# Side-chain replacements in a minibinder against a DUF2087 protein

The target was a DUF2087 domain-containing protein from Micrococcales.

Target sequence: MAEHLDQADWRPILAAMANPNARRLFAAIVLDESTGSIGLSPSKQRQATAMLVRAGLVREVEGRLVQQPEVFGRVLAAATEPRASGPERFLNERGEIDRYPYDATERHALLRLVADRALAVDEVVSEPELNERLAAFGPDAAALRRALVDEEILERTRSGSEYARTHDASE

Starting binder sequence: RTLIQALVAAMIRHAPGATAIARKKFLAPVRERIARLRAEGLSEEEVRRRVPPEEYARMFQRQMEEAERRQ

All structures and effects on binding described here were computed predictions, not measurements.

## K25->Q

The first candidate carried K25->Q in binder helix 2 and ranked far worse than the starting design, which remained the current lead. K25 had rested against target V124 and formed a salt bridge with target E162. With glutamine, the binder could not be placed reliably on the target. Glutamine is polar but neutral, so losing the charge pair was a likely cause.

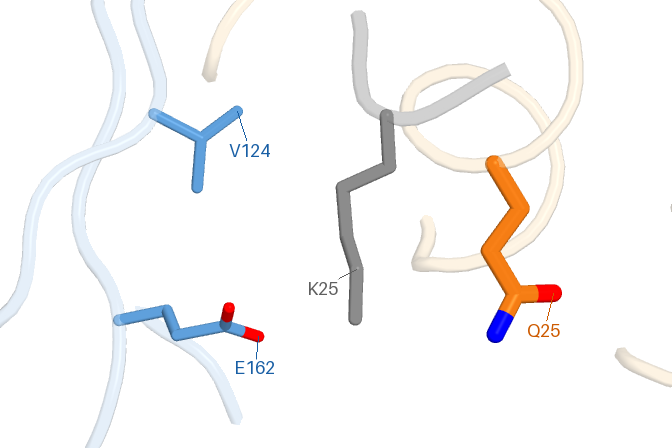
K25->Q beside target V124 and E162, with the old side chain in gray, the new one in orange and target residues in blue. These views use one predicted model apiece and draw its polar contacts as dashes; a bond that most other predictions lack is treated as absent in the text.

## A20->I/K25->E

Combining A20->I and K25->E in helix 2 gave a much poorer predicted binder. A20 had touched target T166 while making a backbone hydrogen bond to target E155. Branched isoleucine may have crowded that spot, and glutamate may have repelled target E162, but the modelled complex was too uncertain to tell.

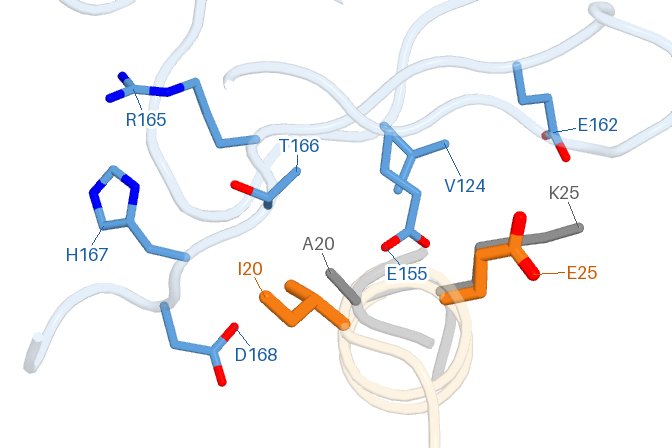
A20->I/K25->E with target V124, E155, E162 and T166.

## I21->Y/K24->Y

With I21->Y/K24->Y, also in helix 2, the candidate was expected to be a far weaker binder. I21 had nestled among target V124, E155, R156, T157, Y163 and A164. K24 had hydrogen-bonded to the target backbone at V121, R165 and H167 and paired with target D168. No dependable binding mode remained, perhaps because rigid aromatic rings fitted one or both sites badly.

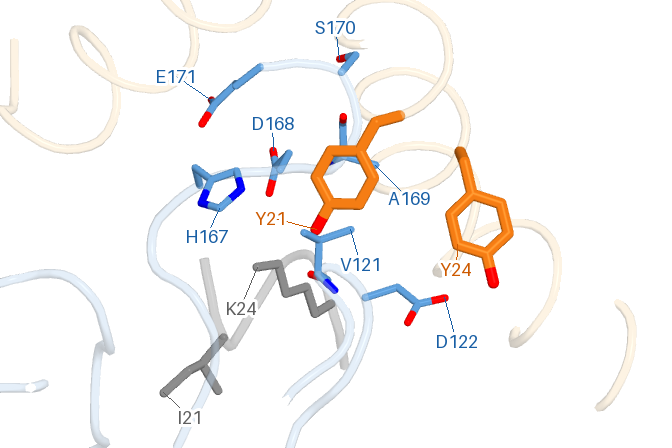
I21->Y/K24->Y with target V121, D122, H167 and D168.

## T19->K/K24->E

T19->K, in the loop before helix 2, together with K24->E ranked far below the current lead. T19 had hydrogen-bonded to target E155. Glutamate at binder position 24 could not donate lysine's hydrogen bonds and would have faced acidic target D122 and D168. This plausibly explained the uncertain placement, although the loop replacement may have contributed.

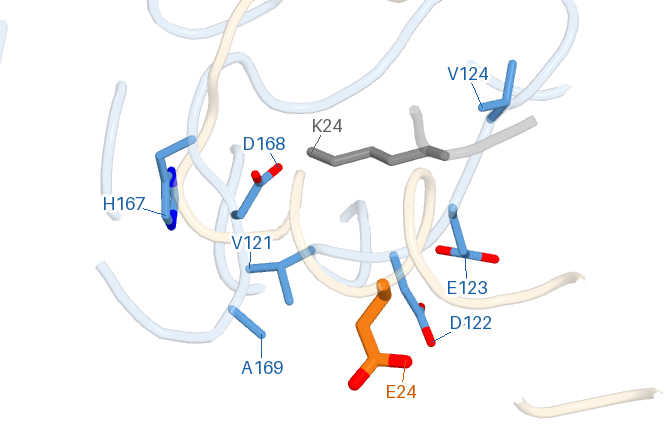
K24->E with target V121, D122, H167 and D168.

## R13->E/R23->E

Reversing charges in helices 1 and 2 with R13->E/R23->E produced a far poorer predicted binder. R13 had hydrogen-bonded to target S170, and R23 had formed a salt bridge with target D168. The candidate found no clear position, possibly because the acidic loop carrying target D168 and E171 repelled the glutamates.

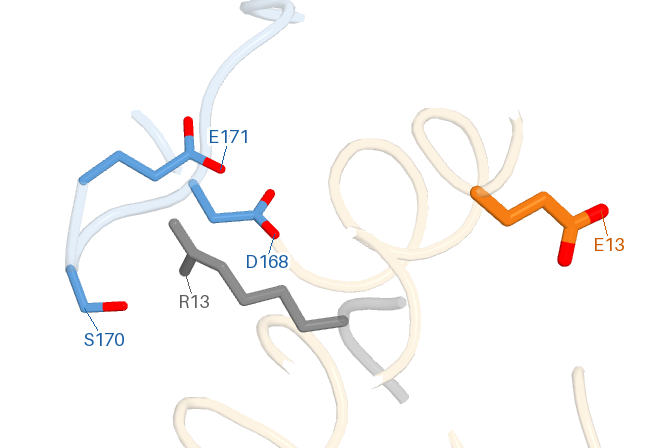
R13->E with target D168, S170 and E171.

## R1->K/I21->Y

The candidate bearing R1->K/I21->Y ranked much worse. R1, at the binder's N-terminus, had only grazed target A169 and S170, and lysine preserved its charge. Placing tyrosine in the closely surrounded site of binder I21 was the likelier reason that no convincing complex emerged, though neither replacement was tested alone.

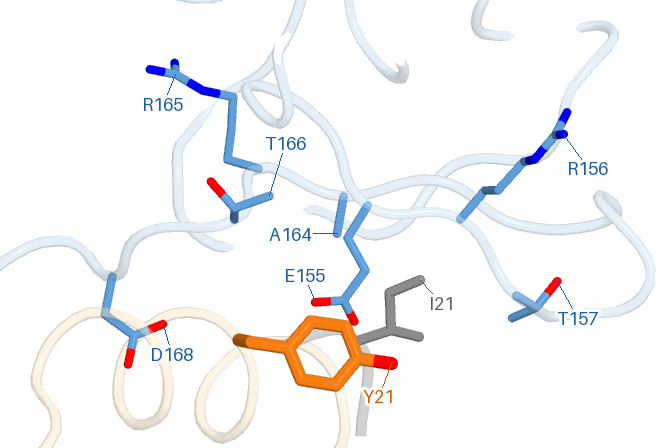
I21->Y with target E155, R156, T157 and A164.

## R1->Q/V8->K

R1->Q with V8->K in helix 1 made a poorer predicted binder than the current lead. Binder R1 had been marginal to the interface, V8 had made no consistent target contact, and the candidate's own placement was unreliable. The contacts did not explain this loss.

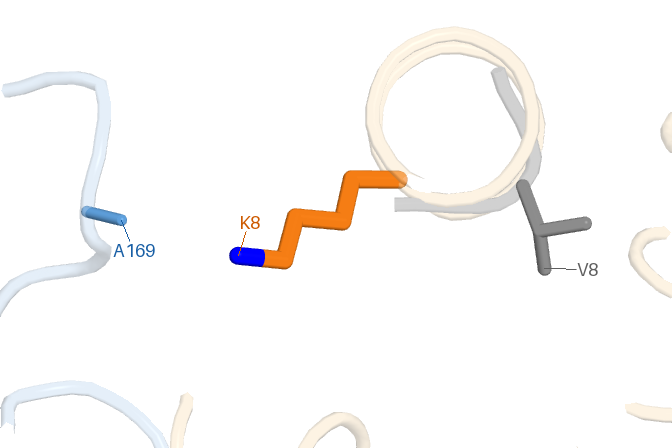
V8->K with target A169.

## R13->K/K25->G

After R13->K/K25->G, a much weaker binder was expected, and its orientation on the target was unresolved. Lysine kept the charge of binder R13 but might not have reached target S170. Glycine left no side chain to meet target V124 and E162, and it also tends to destabilize helices.

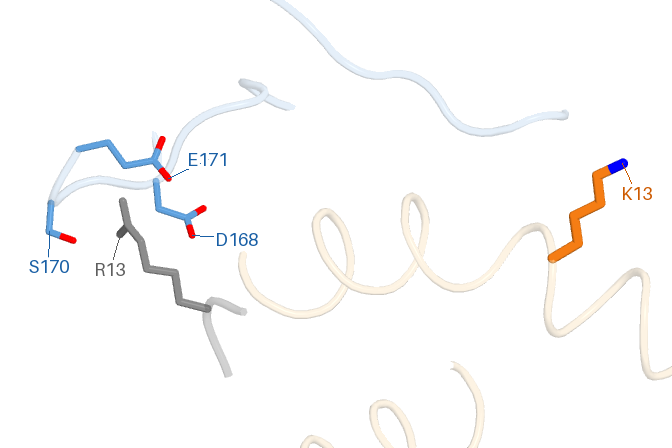
R13->K with target D168, S170 and E171.

## R13->Y/R31->M

The pair R13->Y/R31->M ranked far worse. R31, on helix 2, had lain against target D122 in a salt bridge that methionine could not form, while tyrosine removed the positive charge near target S170. Reduced attraction to this acidic surface may have been why no well-defined complex appeared.

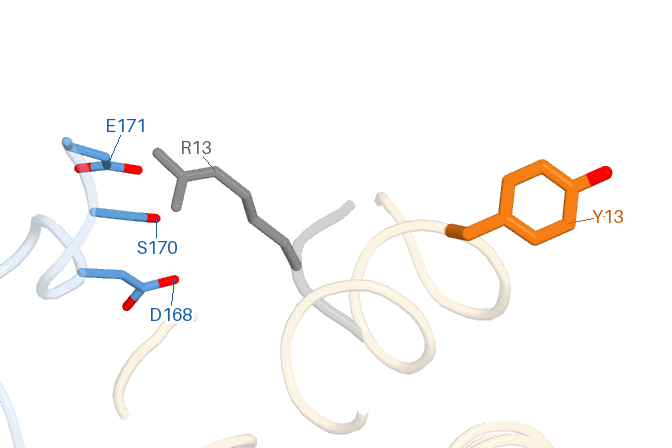
R13->Y with target D168, S170 and E171.

## R13->K/A20->Q

R13->K/A20->Q yielded a much poorer predicted binder. It shortened the side chain that had bonded to target S170 and lengthened the one beside target T166. The new contacts could not be trusted, so it was unclear whether one replacement or their combination was responsible.

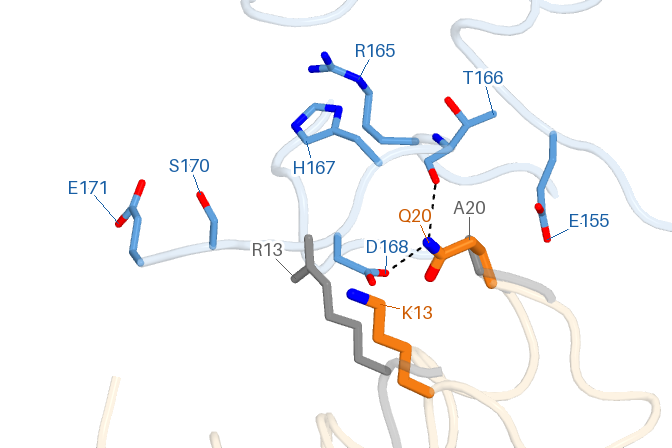
R13->K/A20->Q with target E155, T166, D168 and S170.

## A20->N/I21->F

The neighbouring replacements A20->N/I21->F ranked far worse than the starting design, still the current lead. Both original residues had made backbone hydrogen bonds to target E155, on a strand. The candidate had no credible fit, perhaps because the larger side chains pushed helix 2 away from that strand. Phenylalanine, like tyrosine, may have been too bulky at binder position 21.

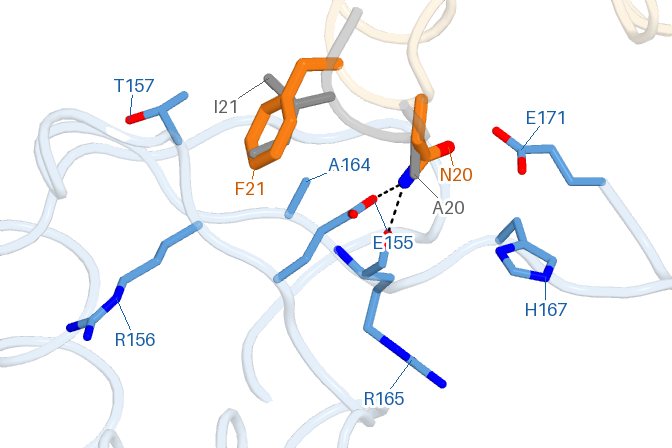
A20->N/I21->F with target E155, R156, T157 and A164.

## I12->K/A20->Q

I12->K in helix 1, combined with A20->Q, gave a better predicted binder, which became the current lead. I12 had made no steady target contact, whereas K12 formed salt bridges with target D168 and E171 and a hydrogen bond to S170. Binder Q20 kept the backbone bond to target E155, packed against E155, T166, H167 and D168, and added hydrogen bonds to D168 and the T166 backbone.

Elsewhere, binder Q5 gained a hydrogen bond to the backbone of target A169, and binder V8 settled against target D168 and S170. Binder R13 and T19 lost their bonds to target S170 and E155, respectively.

A20->Q had fared very badly alongside R13->K, so its partner mattered. K12 may have anchored helix 1 to the acidic loop, or R13->K may have masked a useful glutamine. The gain could be credited only to the pair.

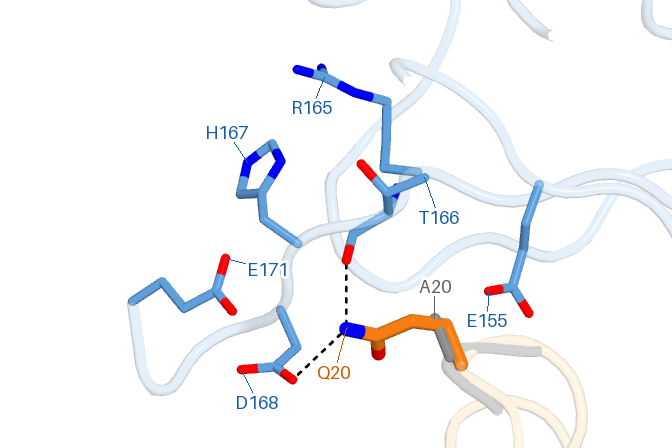
A20->Q with target E155, T166, H167 and D168.

## K25->T/R31->Q

Built on the new lead, K25->T/R31->Q was expected to be a far weaker binder. The original helix 2 residues had formed salt bridges with target E162 and D122, respectively. Their shorter, neutral replacements left the binding geometry in doubt, suggesting that at least one charge pair was still needed.

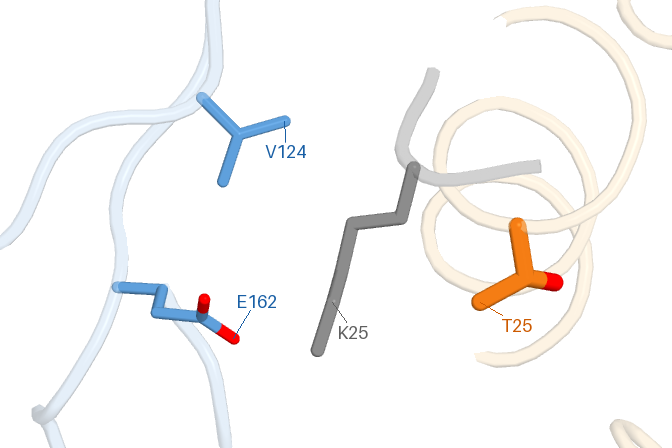
K25->T with target V124 and E162.

## Q20->H/K24->N

The candidate with Q20->H/K24->N ranked much worse than the current lead and had no reliable docked position. Histidine may have been unable to copy glutamine's hydrogen bonds to target T166 and D168. Asparagine lacked lysine's charge and was probably too short to span the target backbone at V121, R165 and H167.

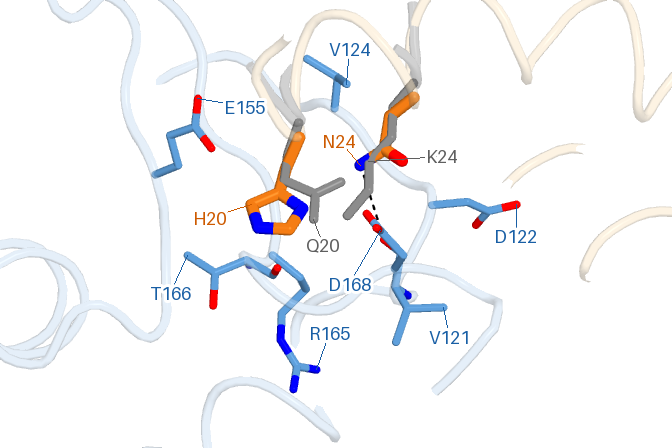
Q20->H/K24->N with target V121, D122, R165, T166 and D168.

## V8->I

The single replacement V8->I in helix 1 ranked better and joined I12->K/A20->Q in the current lead. Valine had touched target D168 and S170; isoleucine kept those contacts and also reached A169. Its extra carbon probably made a closer fit against the loop.

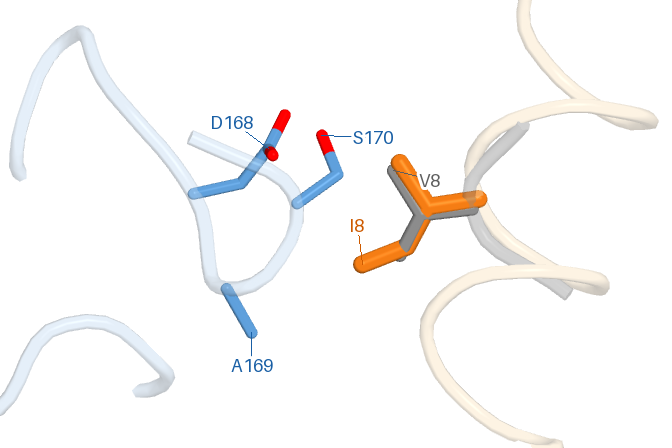
V8->I with target D168, A169 and S170.

## Q5->I/L7->I

Adding Q5->I/L7->I in helix 1 produced a better predicted binder, and both replacements were kept. Binder position 5 exchanged its hydrogen bond to the backbone of target A169 for packing against target S170. Position 7 had no consistent target contact before or after, and binder I8 lost its packing against target D168 and S170. The helix may have shifted favorably, but the contacts alone did not account for the gain.

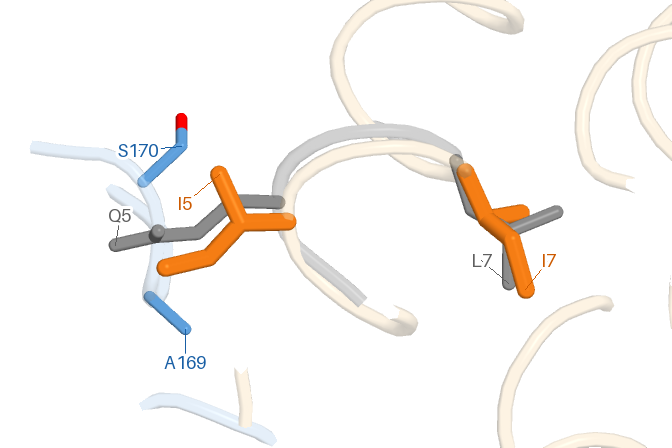
Q5->I/L7->I with target A169 and S170.

## The final design

The best design carried Q5->I/L7->I/V8->I/I12->K/A20->Q. It ranked far better than the start, and its interface was predicted with confidence.

Final binder sequence: RTLIIAIIAAMKRHAPGATQIARKKFLAPVRERIARLRAEGLSEEEVRRRVPPEEYARMFQRQMEEAERRQ

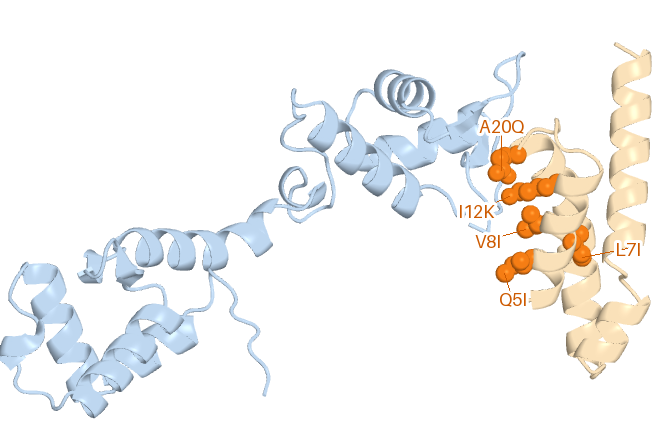
The whole final complex, with the target in pale blue, the binder in pale orange and side chains that differ from the start as orange spheres.

## What this target wants from a binder

The predictions favored long, positively charged side chains facing the target's acidic residues. Binder K12 paired with target D168 and E171, binder K25 with target E162, and binder R31 with target D122, while binder K24 bonded to the target backbone. The evidence was most direct for K25, where a neutral replacement alone caused a large drop.

Against the target's strands, the favored arrangement placed isoleucine at binder position 21, beside a glutamine at 20 that reached target T166 and D168 and helped only in combination with K12. In helix 1, isoleucine was favored at position 8, and at 5 and 7 as a pair.

The predictions argued against removing or reversing positive charge at binder positions 24, 25 and 31, and against aromatic rings at 21. Candidates altering binder R13 or R23 also ranked far worse. Most of these warnings came from paired replacements, so they applied less certainly to each position alone.